# Mutations in a minibinder against mouse oncostatin M

The starting design is a 90-residue minibinder that rests three helices and a strand against mouse oncostatin M, a cytokine of the interleukin-6 family.

Target sequence: NRGCSNSSSQLLSQLQNQANLTGNTESLLEPYIRLQNLNTPDLRAACTQHSVAFPSEDTLRQLSKPHFLSTVYTTLDRVLYQLDALRQKFLKTPAFPKLDSARHNILGIRNNVFCMARLLNHSLEIPEPTQTDSGASRSTTTPDVFNTKIGSCGFLWGYHRFMGSVGRVFREWDDGSTRSRR

Starting design: GRYRLRIRLKGDDEEYEVELSEEEYDSLFDQARDQVRWLKRFVRKYKGKKGFANHVRKYRAAIKEQEALLANPNATPEQVLAAIYDAMNA

The two are predicted to dock like this:
Amino acid sequence: NRGCSNSSSQLLSQLQNQANLTGNTESLLEPYIRLQNLNTPDLRAACTQHSVAFPSEDTLRQLSKPHFLSTVYTTLDRVLYQLDALRQKFLKTPAFPKLDSARHNILGIRNNVFCMARLLNHSLEIPEPTQTDSGASRSTTTPDVFNTKIGSCGFLWGYHRFMGSVGRVFREWDDGSTRSRR
Amino acid sequence: GRYRLRIRLKGDDEEYEVELSEEEYDSLFDQARDQVRWLKRFVRKYKGKKGFANHVRKYRAAIKEQEALLANPNATPEQVLAAIYDAMNA
């Protein structure tokens, strides 16, 4: 974690912009779909049907500001872990530069969330990283090639939806009409 | 206990170094055989299905290449590992 030097208004503006840009599916999901030849209606449908649990937008809106920040922080940790696992499964780093960009952006968002929490005098609950899919994800070789592609696709789809929700919640902080006051 | 294999993938000029545990290394050929079994299952299920023709075609090619490699008594762990990843990227 870097030191925190920005004001709360600067951090909020940055987070709103970062979440909006990261929520754009062209930043990671669509390049992944093209790279993996999943760009037909049937394959795209299979991708969205392979759900990965992320907090819903309604759930995020009901959280207090400190709990929202903690939830975003821990969810982004899980995303970072899964992006590293995705890279290891396929190895084609030069063919997928968007993955590096996404990882970098997520680290920046996580740092800004940490700094915002400090400014609100809230200690983030940062659970020790767990390998919830450790038995399956530690293998560098998996026999079910197609299901691996679809599972990663579903994860990225859920990630982009989650980031869109995060951005919308942060925008409500700015306009003063949100239930997340305190 | 650790093995480092340098492999090259189809359509990529770069060489990759993959680290394997002793268990992963010792089971590479079995992993490849298991992958072929799963690819064949996919082909049987999805041949003729709308939207899957490209993957069926690519997986048939991967099966043929992997079976030829597994039948070669001179096949190396590096060749087998590369074939596993080539199928992952098909």
């Amino acid at each position: 974690n870097r030191g925190c030097s920005n004001s709360s208004s600067q951090l909020l503006s940055q987070l709103q912009n970062q979440a909006n840009l990261t929520g754009n599916t062209e930043s990671l999901l669509e390049p992944y779909i093209r790279l993996q030849n999943l760009n037909t209606p049937d394959l795209r449908a299979a991708c969205t049907q392979h759900s990965v649990a992320f907090p819903s937008e309604d759930t995020l809106r009901q959280l207090s500001k400190p709990h929202f920040l903690s939830t975003v922080y821990t969810t982004l940790d899980r995303v970072l872990y899964q992006l590293d696992a995705l890279r290891q499964k396929f190895l084609k780093t030069p063919a997928f530069p968007k993955l590096d960009s996404a990882r970098h952006n997520i680290l920046g968002i996580r740092n800004n969330v940490f700094c915002m929490a400090r400014l609100l005098n809230h200690s983030l609950e940062i659970p020790e990283p767990t390998q919830t899919d450790s038995g399956a994800s530690r293998s560098t070789t998996t026999p079910d090639v197609f299901n691996t592609k679809i599972g990663s696709c579903g994860f990225l789809w859920g990630y982009h939806r989650f980031m869109g929700s995060v951005g919308r919640v942060f925008r409500e902080w700015d306009d003063g009409s949100t239930r997340s006051r305190r | 206990g650790r093995y480092r294999l340098r492999i090259r993938l189809k359509g990529d000029d770069e060489e990759y170094e993959v680290e394997l545990s002793e268990e992963e290394y010792d089971s590479l050929f079995d992993q490849a055989r298991d992958q072929v079994r799963w690819l064949k299952r996919f082909v049987r299920k999805y041949k003729g299905k709308k939207g899957f023709a490209n993957h069926v075609r690519k997986y048939r090619a991967a099966i043929k290449e992997q079976e030829a490699l597994l039948a070669n008594p001179n096949a190396t762990p590096e060749q087998v590992l590369a074939a596993i990843y080539d199928a992952m990227n098909a």

From helix 1, binder Gln35, Trp38 and Phe42 cover the target stretch from Pro143 to Phe146. From helix 2, binder Phe52 meets target Leu43 and Phe146, while binder His55 hydrogen-bonds nearby. Strand 2 and helix 3 gather around target Leu91.

All structures and binding effects here are computed, not measured, and may be mistaken. Each trial is compared with the template, the best design so far.

## Trial 1

Ile84Asn + Ala90Tyr is predicted to weaken binding greatly. In the template, binder Ile84 rests on target Thr141, and the terminal Ala90 grazes target Asn37 and Lys149. The mutant has no reliable placement, so the effects of added polarity and added bulk cannot be separated.

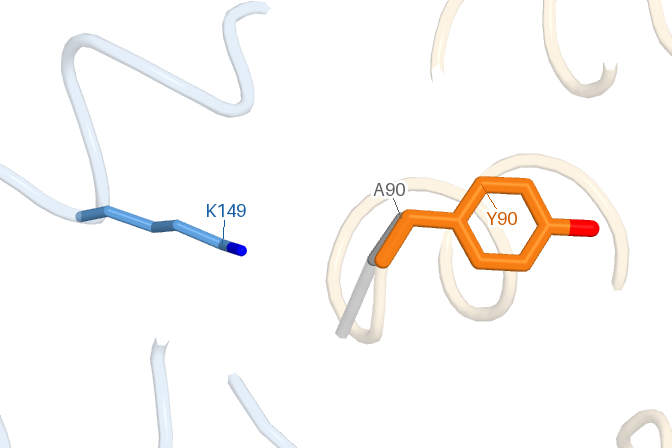
Ala90Tyr is shown near target Lys149, with the old side chain gray, the new one orange and the target blue. In every panel, a dashed line is a polar contact in that particular model; the discussion ignores those that don't recur across predictions.

## Trial 2

With Asn74Asp + Met88Glu + Asn89Leu, computed binding drops sharply. Binder Met88 originally lies against target Phe90, Val145 and Thr148, and binder Asn89 hydrogen-bonds to the target Phe90 backbone, which a leucine side chain cannot do. Binder Asn74 has no lasting contact. Disruption along helix 3 is plausible, but the new complex is too uncertain to confirm it.

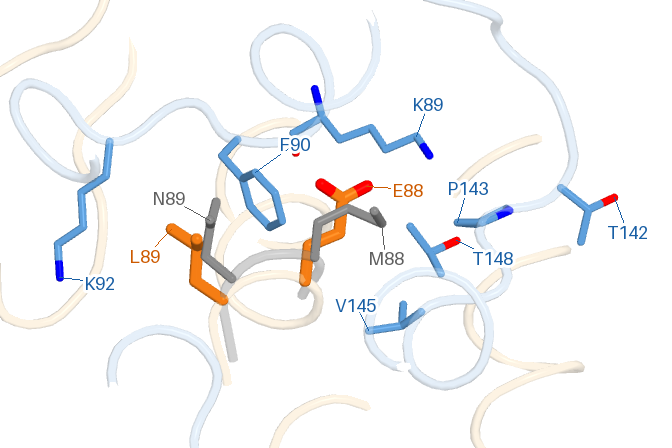
Met88Glu and Asn89Leu appear with target Phe90, Lys92, Val145 and Thr148.

## Trial 3

Tyr16Glu + Phe52Tyr + Tyr85Leu is predicted to bind more weakly. Binder position 16 trades packing against target Leu91 and Pro94 for a salt bridge to target Arg138. Position 85 loses target Lys89, while position 52 keeps its partners. Binder Val18 also leaves target Leu91, so poorer cover of that leucine may outweigh the salt bridge.

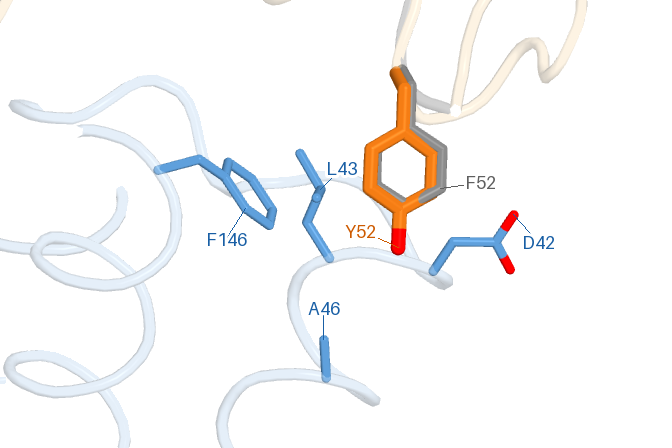
Phe52Tyr is drawn with target Asp42, Leu43, Ala46 and Phe146.

## Trial 4

Gln35Leu + Trp38Phe + Tyr59Trp leaves computed binding about level. The binder sits differently, however: position 38 moves from target Pro143 and Asp144 to target Arg78, Tyr81 and Thr142, and position 59 from target Val145 to Thr74. Binder Leu35 retains only target Pro143. The new arrangement offers no evident advantage, and the template stays.

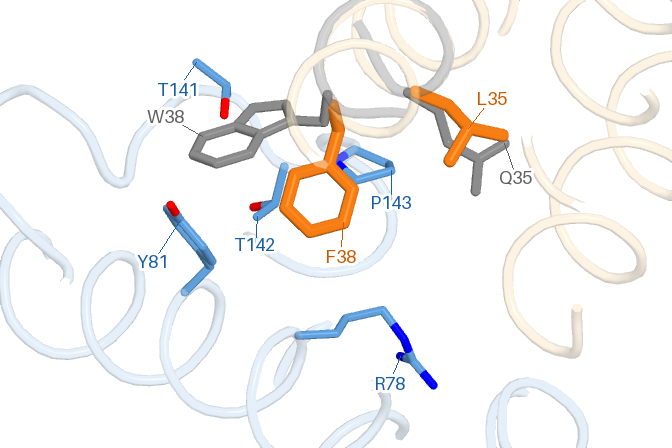
Trp38Phe and Gln35Leu appear near target Arg78, Tyr81, Thr142 and Pro143, with the old binder laid onto the new pose.

## Trial 5

Trp38Asn + Tyr85Ile lowers computed binding. Binder Asn38 hydrogen-bonds to target Asp144 and the Val145 backbone but gives up target Pro143, and binder Ile85 keeps target Leu91 while losing Lys89. The new bonds apparently do not repay the removal of two large rings.

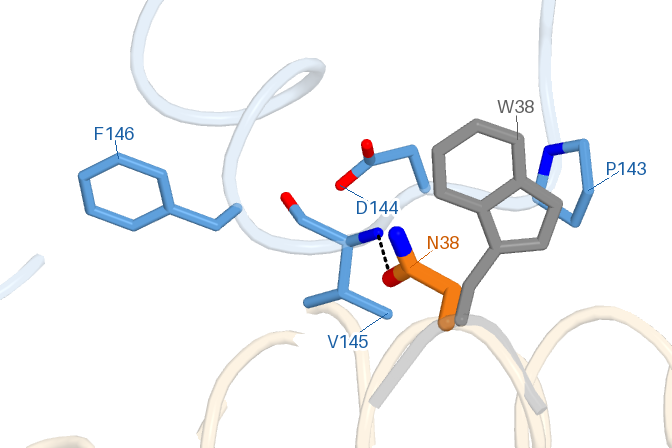
Trp38Asn is shown beside target Pro143 through Phe146.

## Trial 6

Trp38Asn + Met88Glu is predicted to weaken binding. Binder Asn38 replaces the tryptophan's packing with a hydrogen bond to the target Pro143 backbone. Binder Glu88 still reaches target Val145, but no longer Phe90 or Thr148. Reduced nonpolar contact is a likely cause.

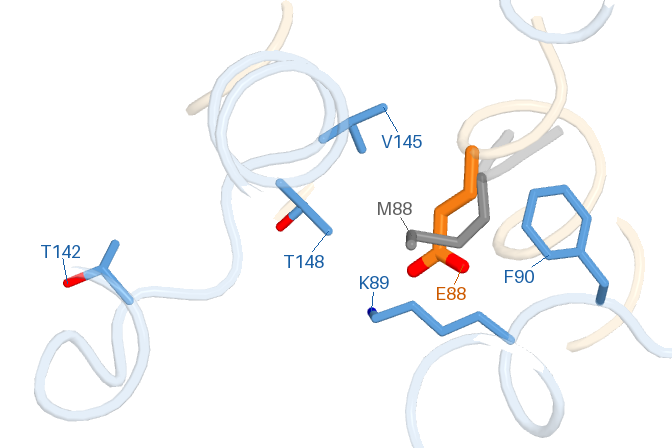
Met88Glu is drawn with target Phe90, Val145 and Thr148.

## Trial 7

After Phe52Met + Asn54Ser, computed binding is essentially unchanged. Binder Met52 holds target Leu43 but loses Phe146, while binder Ser54 turns a glancing contact with target Asn37 into a hydrogen bond. These effects may cancel, and neither mutation is kept.

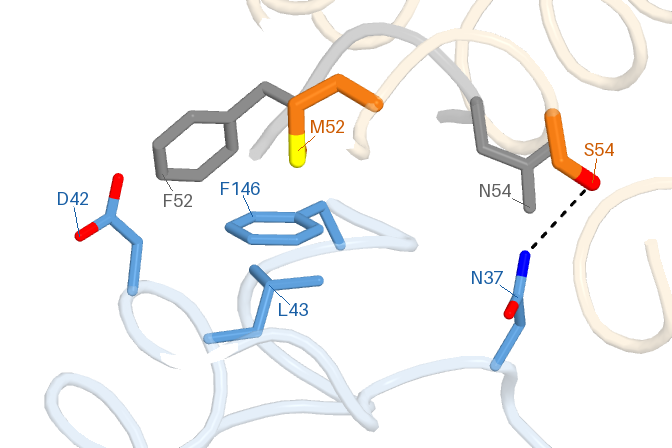
Phe52Met and Asn54Ser appear with target Asn37, Leu43 and Phe146.

## Trial 8

Trp38Tyr + Phe42Ile + Ala90Glu is predicted to bind far more weakly. Two mutations shrink the side chains that cover target Pro143, Asp144 and Phe146, and the third adds charge at the binder's end. Helix 1 may lose its fit, although no dependable model of the complex emerges.

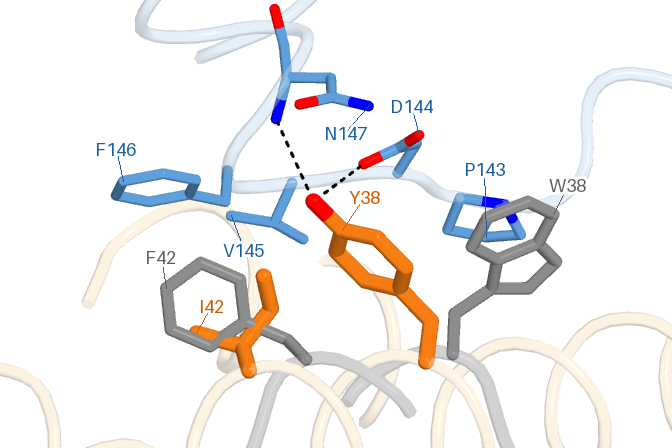
Trp38Tyr and Phe42Ile are shown along target Pro143 through Asn147.

## Trial 9

With Tyr16Ile + Trp38Asn + Tyr85Glu, computed binding falls steeply. Both binder tyrosines that flank target Leu91 disappear, along with the tryptophan over target Pro143. Stripping rings from two patches may be too costly, but the mutant cannot be placed well enough to tell.

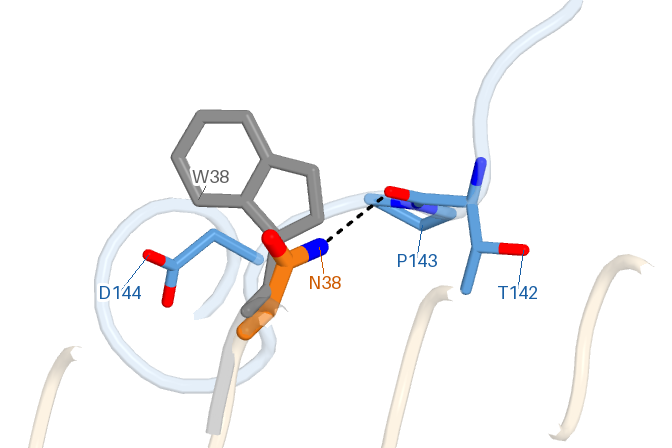
Trp38Asn is drawn near target Thr142, Pro143 and Asp144.

## Trial 10

Trp38Asn + His55Phe + Met88Glu is predicted to strengthen binding, and this design becomes the template. It differs from the trial 6 design only by His55Phe, which therefore earns the credit in this background. Binder Asn38 and Glu88 lie against target Asp144 and Val145, respectively, and the Glu88 backbone bonds to target Lys149.

Binder His55 touches target Asn37 and hydrogen-bonds to target Lys149 and the Gln36 backbone. Phenylalanine forgoes those bonds and nestles among target Asn37, Leu38, Leu43, Phe146 and Lys149. The leucines, aromatic ring and lysine's hydrocarbon stem form a largely hydrophobic pocket, which plausibly suits a nonpolar ring.

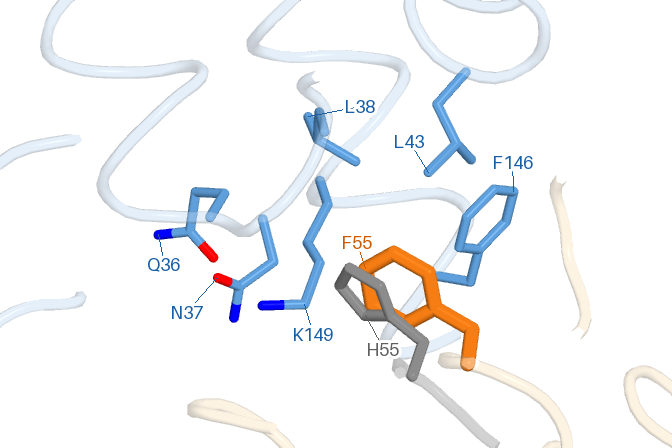
His55Phe is shown among target Asn37, Leu38, Leu43, Phe146 and Lys149.

## Trial 11

Lys50Glu + Glu88Tyr sends computed binding down. Binder Tyr88 keeps the glutamate's contacts and adds target Phe90, Thr141, Thr142 and Thr148, while position 50 stays off the interface. The contacts do not explain the decline, and the charge reversal at position 50 cannot be excluded as a cause.

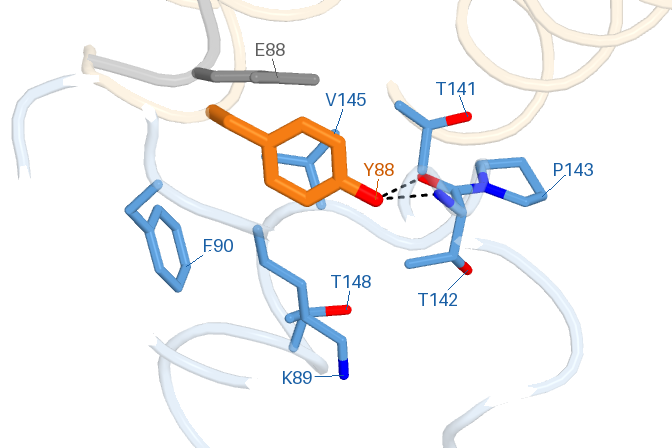
Glu88Tyr appears with target Phe90, Thr141, Thr142, Val145 and Thr148.

## Trial 12

With Phe52Tyr + Gln66Met, computed binding goes up slightly, and both mutations enter the template. Binder Tyr52 keeps the ring against target Leu43 and Phe146 but loses a contact with target Asp42. Position 66 has no persistent partner before or after, so the source of this small gain is unclear.

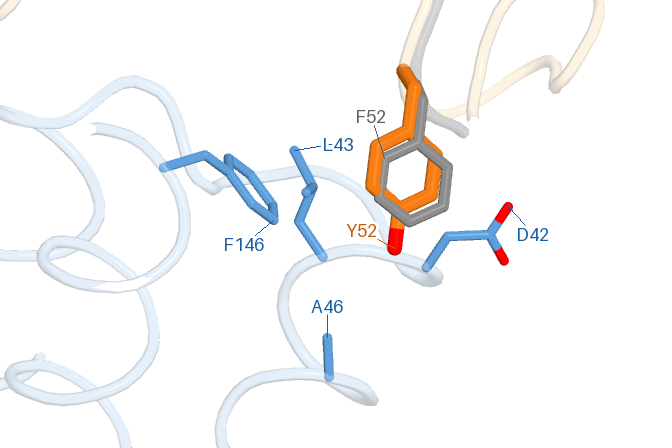
Phe52Tyr is shown beside target Asp42, Leu43 and Phe146.

## Trial 13

Phe55His + Tyr85Lys makes little difference to computed binding and is not adopted. Binder His55 recovers its hydrogen bonds but leaves target Leu38, Leu43 and Phe146. Position 85, out of contact in the template, now reaches target Leu91. The lysine may offset a loss at position 55, or phenylalanine's advantage may be smaller in this background.

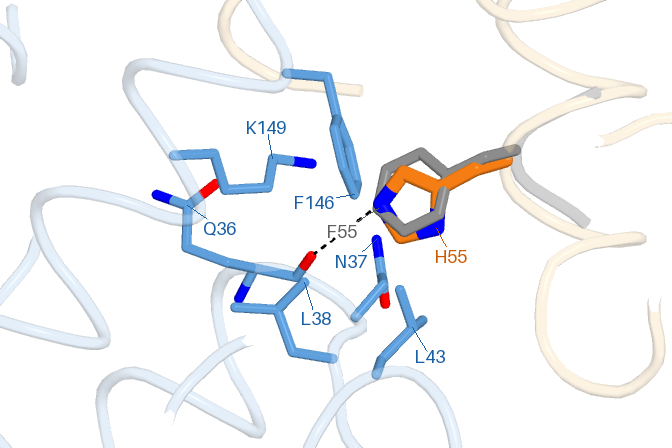
Phe55His is drawn with target Gln36, Asn37, Phe146 and Lys149.

## Trial 14

Ser21Asp + Phe55Tyr + Asn89Leu is predicted to bind more weakly. Binder Tyr55 keeps most pocket contacts and bonds to target Lys149 and the Gln36 backbone, but loses target Asn37. The binder Gly51 backbone also loses its bond to target Thr40. Positions 21 and 89 have little or no contact either way, so the hydroxyl may be displacing helix 2, although its effect is not isolated.

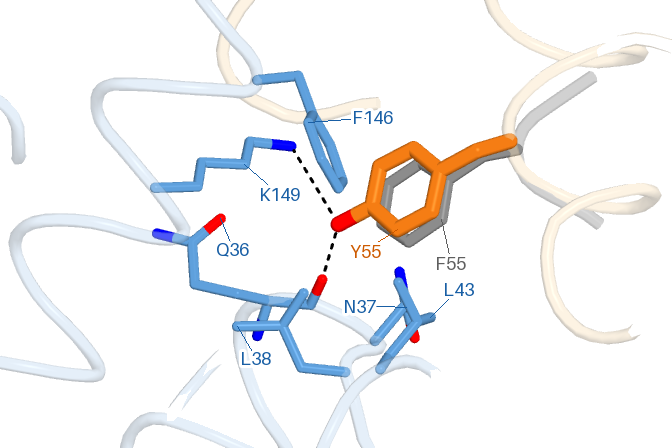
Phe55Tyr appears among target Gln36, Leu38, Leu43, Phe146 and Lys149.

## Trial 15

With Val43Ile + Asn74Asp, computed binding holds roughly steady, and the template is retained. Neither position consistently engages the target before or after, which fits the neutral result. Elsewhere, a binder loop gains contact with target Lys92 while binder Asn38 leaves target Asp144.

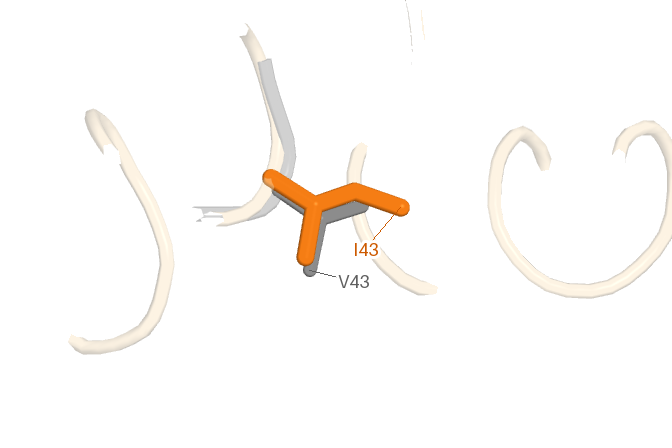
Val43Ile is shown with no target residue close enough to draw.

## Trial 16

Ser21Asp + Tyr85Lys is predicted to strengthen binding slightly, and both mutations are kept. Neither position makes a stable target contact in either design. Binder Gln35 gains a hydrogen bond to the target Pro143 backbone and binder Tyr52 reaches target Asp42, suggesting an indirect adjustment of the fit.

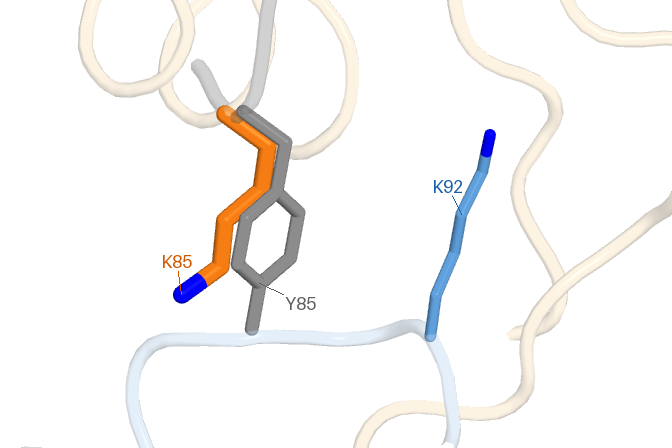
Tyr85Lys is drawn with target Lys92.

## The best design

The trial 16 design is the best overall and is predicted to bind much more tightly than the start, with a confidently modelled interface. It carries Ser21Asp + Trp38Asn + Phe52Tyr + His55Phe + Gln66Met + Tyr85Lys + Met88Glu.

Final sequence: GRYRLRIRLKGDDEEYEVELDEEEYDSLFDQARDQVRNLKRFVRKYKGKKGYANFVRKYRAAIKEMEALLANPNATPEQVLAAIKDAENA

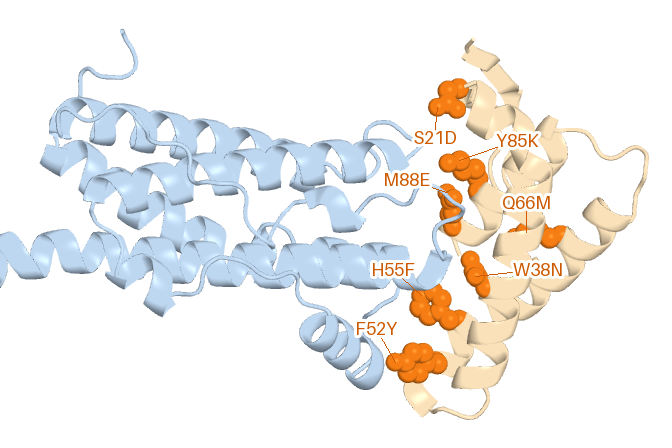
The final complex is shown with the target pale blue, the binder pale orange and side chains that differ from the start as orange spheres.

## What the target wants from a binder

The predictions favor an aromatic cluster around target Phe146, supplied by binder Phe42, Tyr52, Phe55 and Tyr59 and extending to target Leu38, Leu43 and Val145. Phenylalanine at position 55 has the most direct support, although histidine is tolerated alongside binder Lys85. Position 52 accepts tyrosine or phenylalanine, and methionine in one combination.

At a second patch, binder Leu9 and Tyr16 give target Leu91 nonpolar cover, and the acidic binder Asp12 pairs with target Lys92. Polar binder residues Asp34, Gln35 and Asn38 line target Thr142 through Val145. Binder Asn38 and Glu88 are tolerated with Phe55, but without it the pair lowers computed binding in the starting design.

The predictions disfavor combinations that remove the ring at binder position 16 or 42, or add a hydroxyl at position 55. They also caution against trading nonpolar packing for hydrogen bonds or salt bridges on the assumption that these will compensate.